User: How does a nanobody grip a surface where greasy leucines and aromatic rings sit among charged side chains and exposed backbone? The target is a MarR family EPS-associated transcriptional regulator from Pseudomonadota.

Target sequence: MTPAEQVHLRILRIVEEEPQINQRQLAERLGASLGKTNYLLKALLNKGYIKAGSFLRAEDKLKYAYLLTPEGLGAKLRLTRNYLARKEEEYVAMKVEIERMRAELAAQDDQGKETKH

Starting nanobody: QLQLQESGPGLVKPSETLSLTCTVSGGSLSTIFVLWGWIRQPPGKGLEWIGHILEGRYTNYEPSLENRVTISVDTSKNQFSLKLSSVTAADTAVYYCARVDMADSYLHRGQGTLVTVSS

In silico complex, binder last:
Amino acid sequence: MTPAEQVHLRILRIVEEEPQINQRQLAERLGASLGKTNYLLKALLNKGYIKAGSFLRAEDKLKYAYLLTPEGLGAKLRLTRNYLARKEEEYVAMKVEIERMRAELAAQDDQGKETKH
Amino acid sequence: QLQLQESGPGLVKPSETLSLTCTVSGGSLSTIFVLWGWIRQPPGKGLEWIGHILEGRYTNYEPSLENRVTISVDTSKNQFSLKLSSVTAADTAVYYCARVDMADSYLHRGQGTLVTVSS
Repeated sequence: MTPAEQVHLRILRIVEEEPQINQRQLAERLGASLGKTNYLLKALLNKGYIKAGSFLRAEDKLKYAYLLTPEGLGAKLRLTRNYLARKEEEYVAMKVEIERMRAELAAQDDQGKETKH
Repeated sequence: QLQLQESGPGLVKPSETLSLTCTVSGGSLSTIFVLWGWIRQPPGKGLEWIGHILEGRYTNYEPSLENRVTISVDTSKNQFSLKLSSVTAADTAVYYCARVDMADSYLHRGQGTLVTVSS
């Protein structure tokens, strides 16, 4: 899973959760510049994964939402599957490391027990 | 500074096409992630969103108007337009062109122009 794909997945999730997010708020959530955020959103628009809808709410404020297209939902699900697989691999590696650390401490305790007596 | 000015006929006959142009000055239609759109206010009623165009190609229209509305852009004149076909008295309203910057969601609106649909 490439870094670009990880960022795309993150944007698709944020847009689904907060459809009315503006680009400054999205940039803050991503820890990215507004220009970088614009570039990333344009890539998703060009891929057909998102579109901008809008509607007028009360008063003169224009509110609008990013919408996931069917293609965007498919991409989100595919990227989620890939992310999960990577996280499962990381979990296994962490488990092995924890087992090594436990074995090291057990050996040290045995050595310390002999020294104390 | 940034100004939006509506222009077009103030009187339109029933069944004909309402056609308005918005001239943009102090800013560019080529600015990315800006929605260029139209809203209206019928007499005694609230504002109604008509639709918008993004990047000169991504349109989104109010569903009840979708089959009668076209919004288009002429970047060479820094103008965008509204065509609303088959008008009735219900389409009488003050029409405003509008700009929404998707970066911060700020709405800039023109002065508005009254269009009356009448024989």

Advisor: It has to cover the nonpolar patches while giving buried polar groups a partner. At the start, binder F33 in CDR1 lies against the target's helices, CDR2 and the framework meet its strands, and CDR3 reaches both. Numbering is sequential along each chain, not an antibody scheme. All structures and outcomes here are computed, with no experiment behind them.

User: For the first round, is predicted binding worse or better with N60I?

Advisor: Worse, so the start remains the incumbent. Binder N60, in CDR2, only grazes target A52, G53 and S54. A branched hydrophobe may fit poorly beside that strand, but the variant cannot be placed reliably enough to tell.

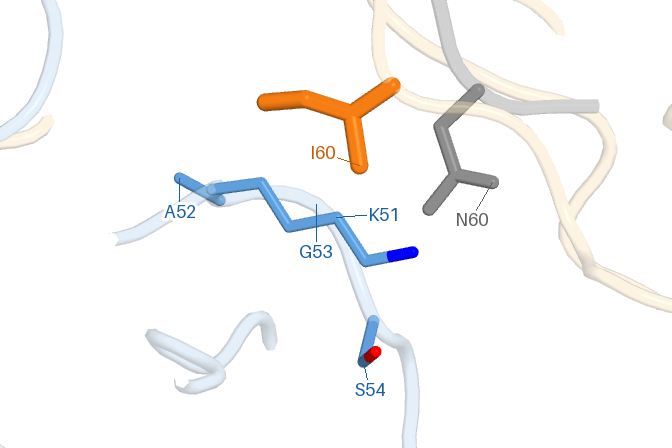
N60I near target A52, G53 and S54, with the old side chain gray, the new one orange and target residues blue. Only one of the repeated predictions is pictured each time, with dashes for its possible hydrogen bonds; a bond that most other predictions lack is treated as absent in the text.

User: What is the predicted effect of N60E/S105E?

Advisor: Negative, and neither mutation is kept. Binder N60 skims the target strand, and S105 in CDR3 skims target N22. Both gain length and charge, but with the new pose uncertain, neither can be singled out.

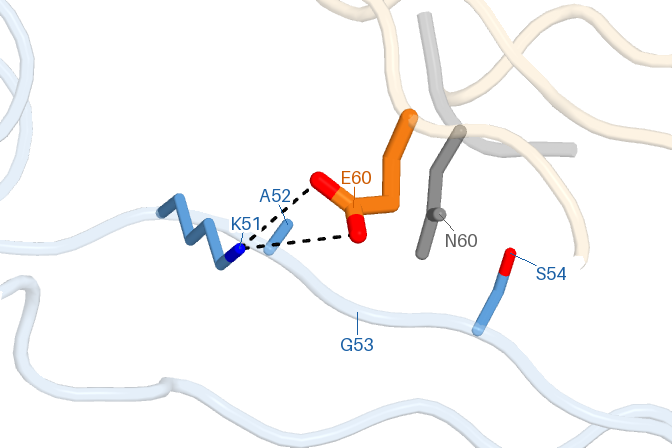
N60E beside target K51, A52, G53 and S54.

User: Which direction does modelled binding move with L107Y?

Advisor: Sharply upward, making this the incumbent. The CDR3 leucine touches only target L62, whereas tyrosine rests against K61 and L62 and hydrogen-bonds to the target's D60 backbone. Elsewhere, binder I39 meets target L56, binder Y58 meets target L45, and binder A103 adds a backbone bond to target Q23. The larger ring plausibly helps seat the whole interface.

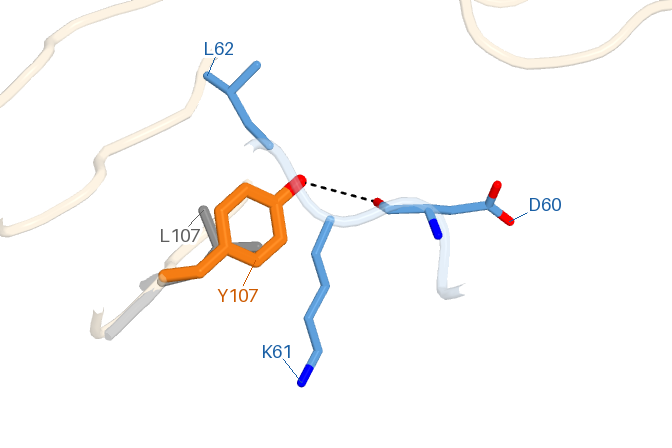
L107Y with target D60, K61 and L62.

User: Is M102Y/S105N predicted to bind worse than the incumbent?

Advisor: Yes, far worse, and it is dropped. Binder M102 in CDR3 nestles against target Y64 and Y66 while its backbone bonds to target Q23 and Y64. Binder S105 makes only glancing contact. A rigid ring may not fit where methionine does, though there are two mutations and no dependable pose.

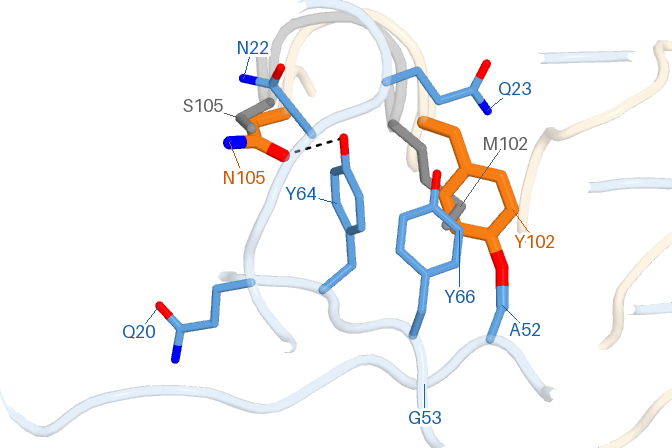
M102Y/S105N among target N22, Q23, Y64 and Y66.

User: After S105I/Y107K, is the nanobody expected to bind more or less avidly?

Advisor: Much less avidly, it seems, so the incumbent stands. Lysine removes the ring lying on target K61 and L62 and may bring like charges together. Isoleucine adds bulk near target N22 and Y64. Either could hurt, and the variant's contacts are unresolved.

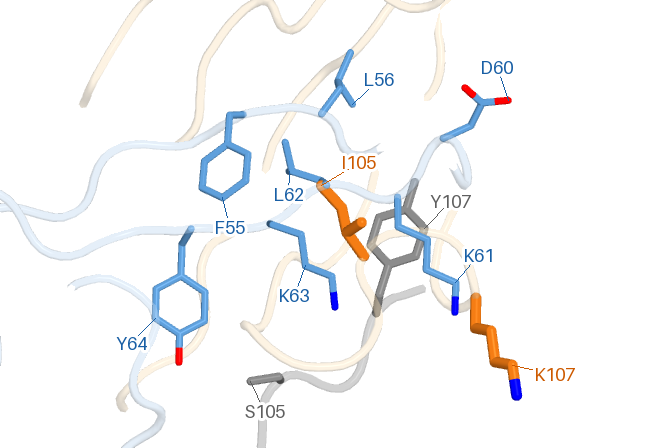
S105I/Y107K laid onto the earlier design's pose, near target D60, K61, L62 and Y64.

User: Is predicted binding worse or better with A103V?

Advisor: Neither; it is about unchanged, and alanine stays. Valine preserves this CDR3 position's backbone bonds to target Q23 and R24 and adds packing against both and target L34. Binder L35 also reaches target A52. These extra contacts bring no evident benefit.

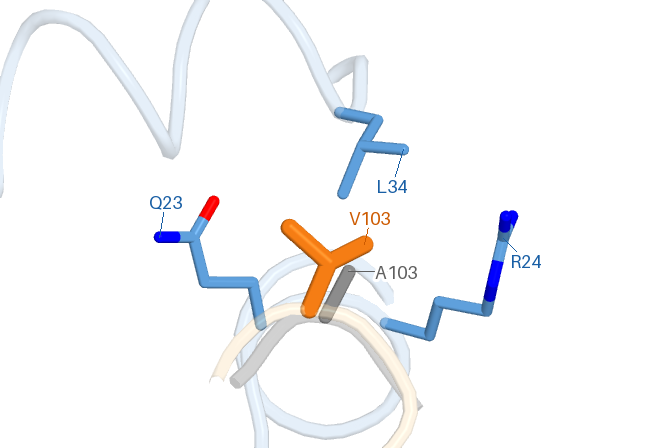
A103V with target Q23, R24 and L34.

User: What effect does M102Y/D104Q have on computed binding?

Advisor: Strongly negative, so both are discarded. Binder D104 only brushes target N22 and R24, and the variant has no trustworthy pose. Both rounds containing M102Y fare badly, casting suspicion on the loss of methionine's fit against target Y64 and Y66, although neither isolates it.

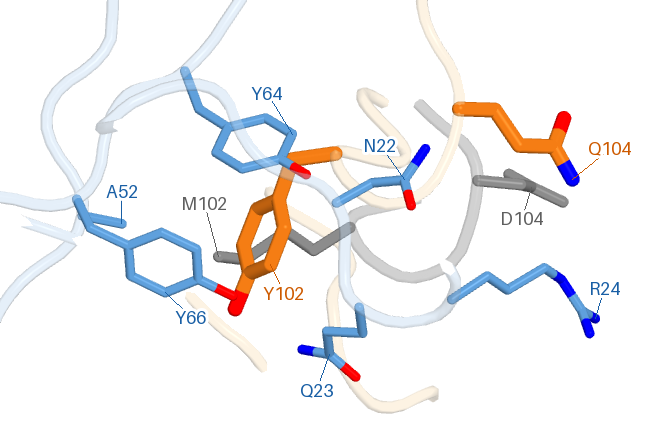
M102Y/D104Q laid onto the earlier design's pose, near target N22, R24, Y64 and Y66.

User: Which way does predicted binding go with N60W/A103S?

Advisor: Downward, leaving the incumbent in place. Binder N60 now hydrogen-bonds to the backbone of target A52, and tryptophan trades that for packing against target L45, K51 and A52. Binder L54 loses its contact with target L45, perhaps through crowding. Serine at 103 keeps the backbone bond to target R24 but not Q23, so either mutation could contribute.

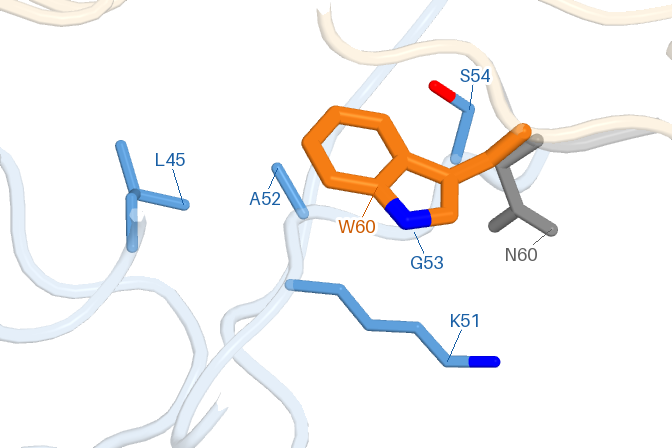
N60W with target L45, K51 and A52.

User: Is L29V/A103E a worse binder than the incumbent in the predictions?

Advisor: No, it is better, and both mutations carry forward. Glutamate retains the backbone bonds to target Q23 and R24, lies against R24 and L34, and forms a salt bridge with that arginine. Binder position 29 in CDR1 has no lasting target contact before or after. The charge pairing is the visible change, but an indirect effect of valine on its loop could also matter.

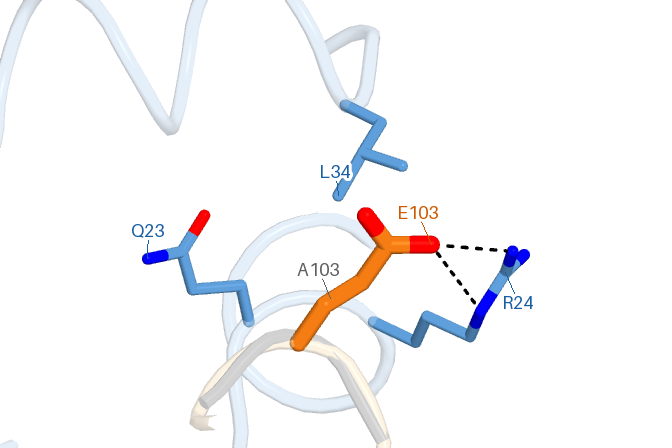
A103E with target Q23, R24 and L34.

User: With F33Y/Y58H, is modelled binding more or less avid?

Advisor: Far less avid, apparently, and the pair is rejected. Binder F33 sits among target Q23, L41, K42 and L45. Tyrosine keeps those contacts and bonds to the backbone of target N38 and K42. In CDR2, histidine largely gives up Y58's packing on target L45 and its bond to target N46, although binder R57 picks up a bond to N46. Burying a hydroxyl, uncovering the leucine, or both may outweigh the new bonds.

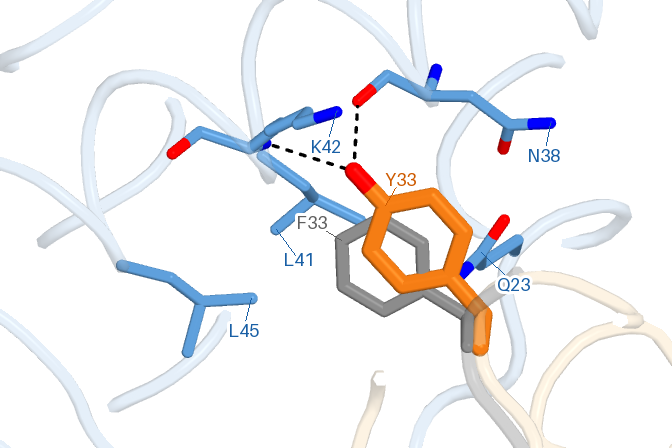
F33Y among target Q23, N38, L41, K42 and L45.

User: Does Y107W make predicted binding worse or better?

Advisor: Neither, so tyrosine stays. In this incumbent it rests on target K61 and L62 without the earlier hydrogen bond. Tryptophan covers both plus target D60, and binder S105 gains a bond to target Y64. Either large aromatic seems to serve.

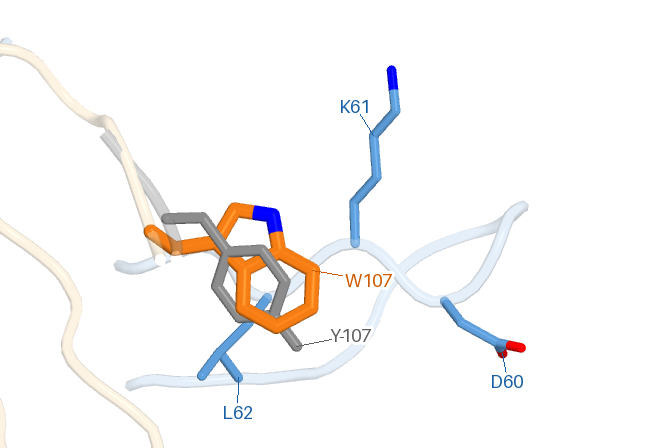
Y107W with target D60, K61 and L62.

User: What is the computed effect of I32S/N60S?

Advisor: Positive, and this becomes the incumbent. In CDR1, serine replaces isoleucine's packing against target N38 with a hydrogen bond, a sensible match for an amide. At binder position 60, faint contact with target A52 and G53 gives way to no steady contact. Binder M102 loses its backbone bond to target Y64. Better polar pairing or less crowding could explain the gain; the round cannot separate them.

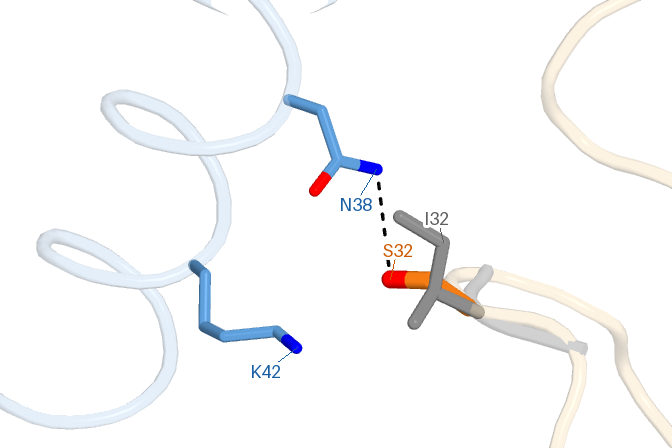
I32S beside target N38 and K42.

User: Where does expected binding move with H52Q/A98L?

Advisor: Downward, so neither is adopted. In CDR2, glutamine keeps histidine's hydrogen bonds to target S54 and the A52 backbone but loses its packing on target G53 and S54. Leucine at 98 in CDR3 closes onto target L62, as does binder W49. However, W49 loses its bond to target S54, and binder E55 its salt bridge to target K42. The flat ring may matter beyond its hydrogen bonds, though the leucine could also disturb the fit.

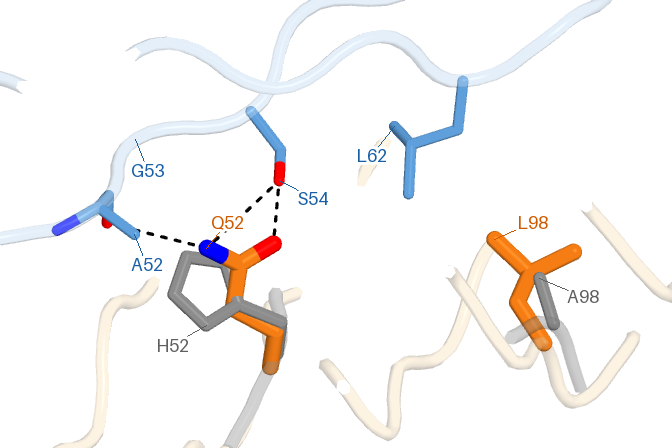
H52Q/A98L with target A52, G53, S54 and L62.

User: Is F33L/S105M predicted to be worse than the incumbent?

Advisor: Yes, by a wide margin, and it is set aside. Leucine still meets target Q23, L41 and K42 and adds N38, but no longer reaches L45. Methionine exchanges binder S105's hydrogen bond to target N22 for packing on target N22 and Y64. Lost aromatic coverage and a lost polar partner are both plausible costs.

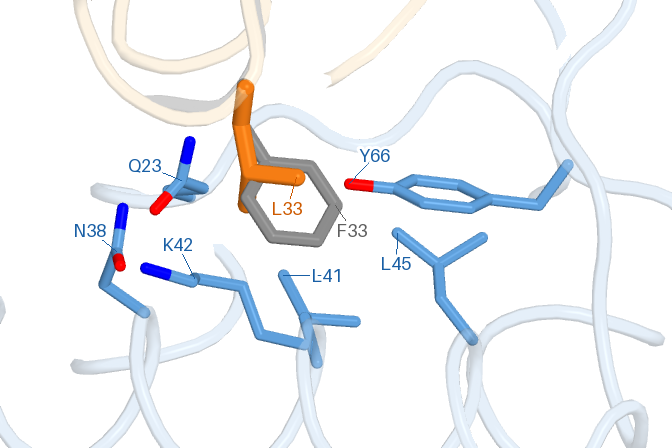
F33L among target Q23, N38, L41, K42 and L45.

User: After D104T, does the modelled nanobody bind more or less avidly?

Advisor: Apparently neither, and aspartate is retained. It barely reaches target N22 and R24, while threonine leans on R24 and bonds to N22 through its own backbone. Binder E103 stops packing on target R24, and binder E55 loses its salt bridge to target K42, so gains and losses may cancel.

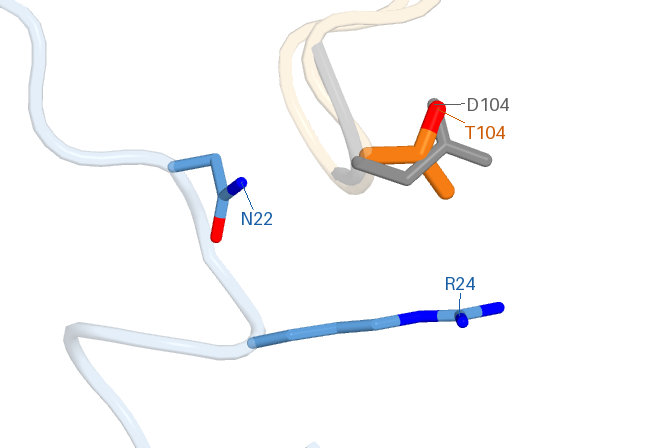
D104T beside target N22 and R24.

User: Is computed binding worse or better with H52L/E103Q?

Advisor: Much worse, so the incumbent holds. Leucine touches target S54 but loses histidine's hydrogen bonds and its contact with target G53. Glutamine keeps the backbone bonds at 103 but not the salt bridge to target R24. Binder F33 gains contact with target N38, while binder S32 and W49 lose their bonds to target N38 and S54, and binder I39 leaves target L56. This round alone cannot apportion the damage.

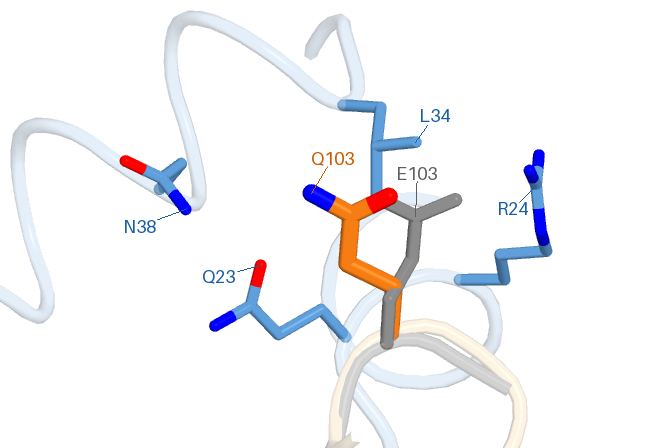
E103Q with target Q23, R24, L34 and N38.

User: What is the predicted effect of E103Q alone?

Advisor: Neutral, and glutamate stays. The salt bridge disappears and packing shifts from target R24 and L34 to Q23, while the backbone bonds persist. The charge therefore looks dispensable, which points to H52L as the main cost in the previous round and cautions against crediting the salt bridge for the L29V/A103E gain.

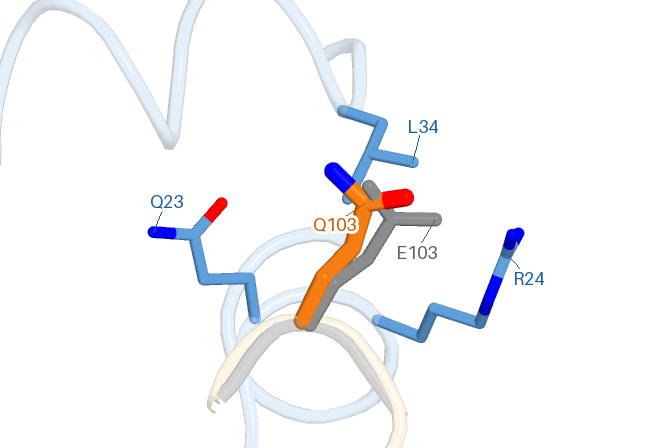
E103Q with target Q23, R24 and L34.

User: Which direction does predicted binding take with M102Q?

Advisor: Steeply downward, so methionine is kept. It lies against target A52, Y64 and Y66. Glutamine instead packs against target N22 and Y64 and hydrogen-bonds to Y66 and the Q23 backbone. Binder F33 and L35 gain contacts, but binder S32 loses its bond to target N38, and binder I39 and W49 lose packing on target L56 and S54. This pocket seems to prefer a flexible nonpolar chain to a polar one of similar length.

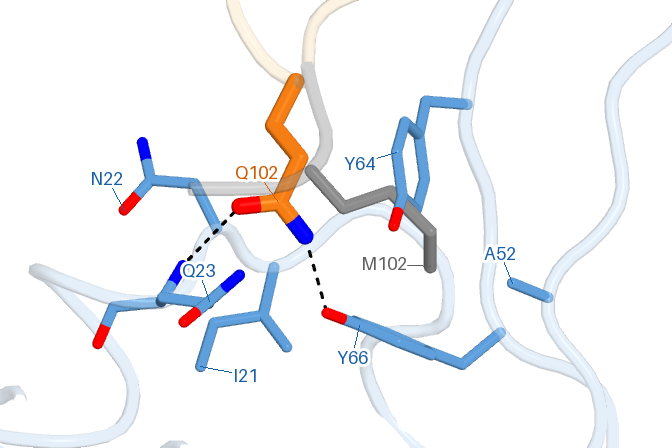
M102Q among target N22, Q23, A52, Y64 and Y66.

User: Which design ranks highest overall?

Advisor: The one carrying L29V/I32S/N60S/A103E/L107Y. Its predicted binding is far better than the start's, and its interface is modelled with confidence.

Its sequence: QLQLQESGPGLVKPSETLSLTCTVSGGSVSTSFVLWGWIRQPPGKGLEWIGHILEGRYTSYEPSLENRVTISVDTSKNQFSLKLSSVTAADTAVYYCARVDMEDSYYHRGQGTLVTVSS

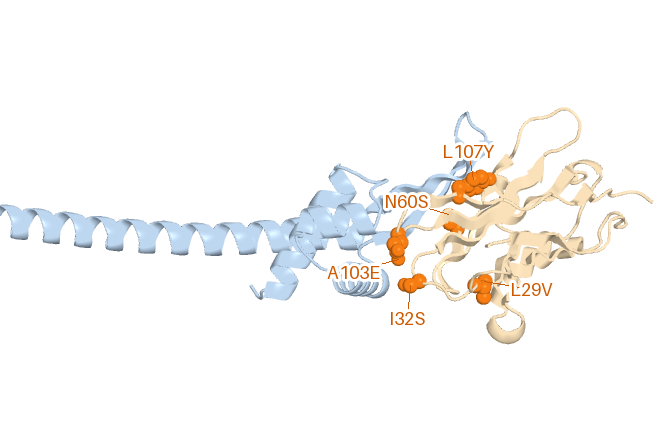
The whole final complex, with the target pale blue, the binder pale orange and side chains that differ from the start as orange spheres.

User: What does this target want from a binder?

Advisor: The predictions most clearly favor a large aromatic at binder position 107, over target K61 and L62, and methionine at 102, against target Y64 and Y66. They also favor histidine at 52, which both packs and hydrogen-bonds along target A52 to S54. Binder position 103 holds target Q23 and R24 through its backbone and tolerates several side chains.

Less certainly, because the evidence comes from paired mutations, they favor binder F33 and Y58 around target L45, serines at 32 and 105 facing the target's asparagines, and a small residue at 60.

They disfavor glutamine at 102 and, with the same caution about pairs, tyrosine there, leucine at 52, lysine at 107 and bulk at 60. Extra contacts alone do not improve predicted binding, so the safer course is to preserve the nonpolar core and match polar groups around it.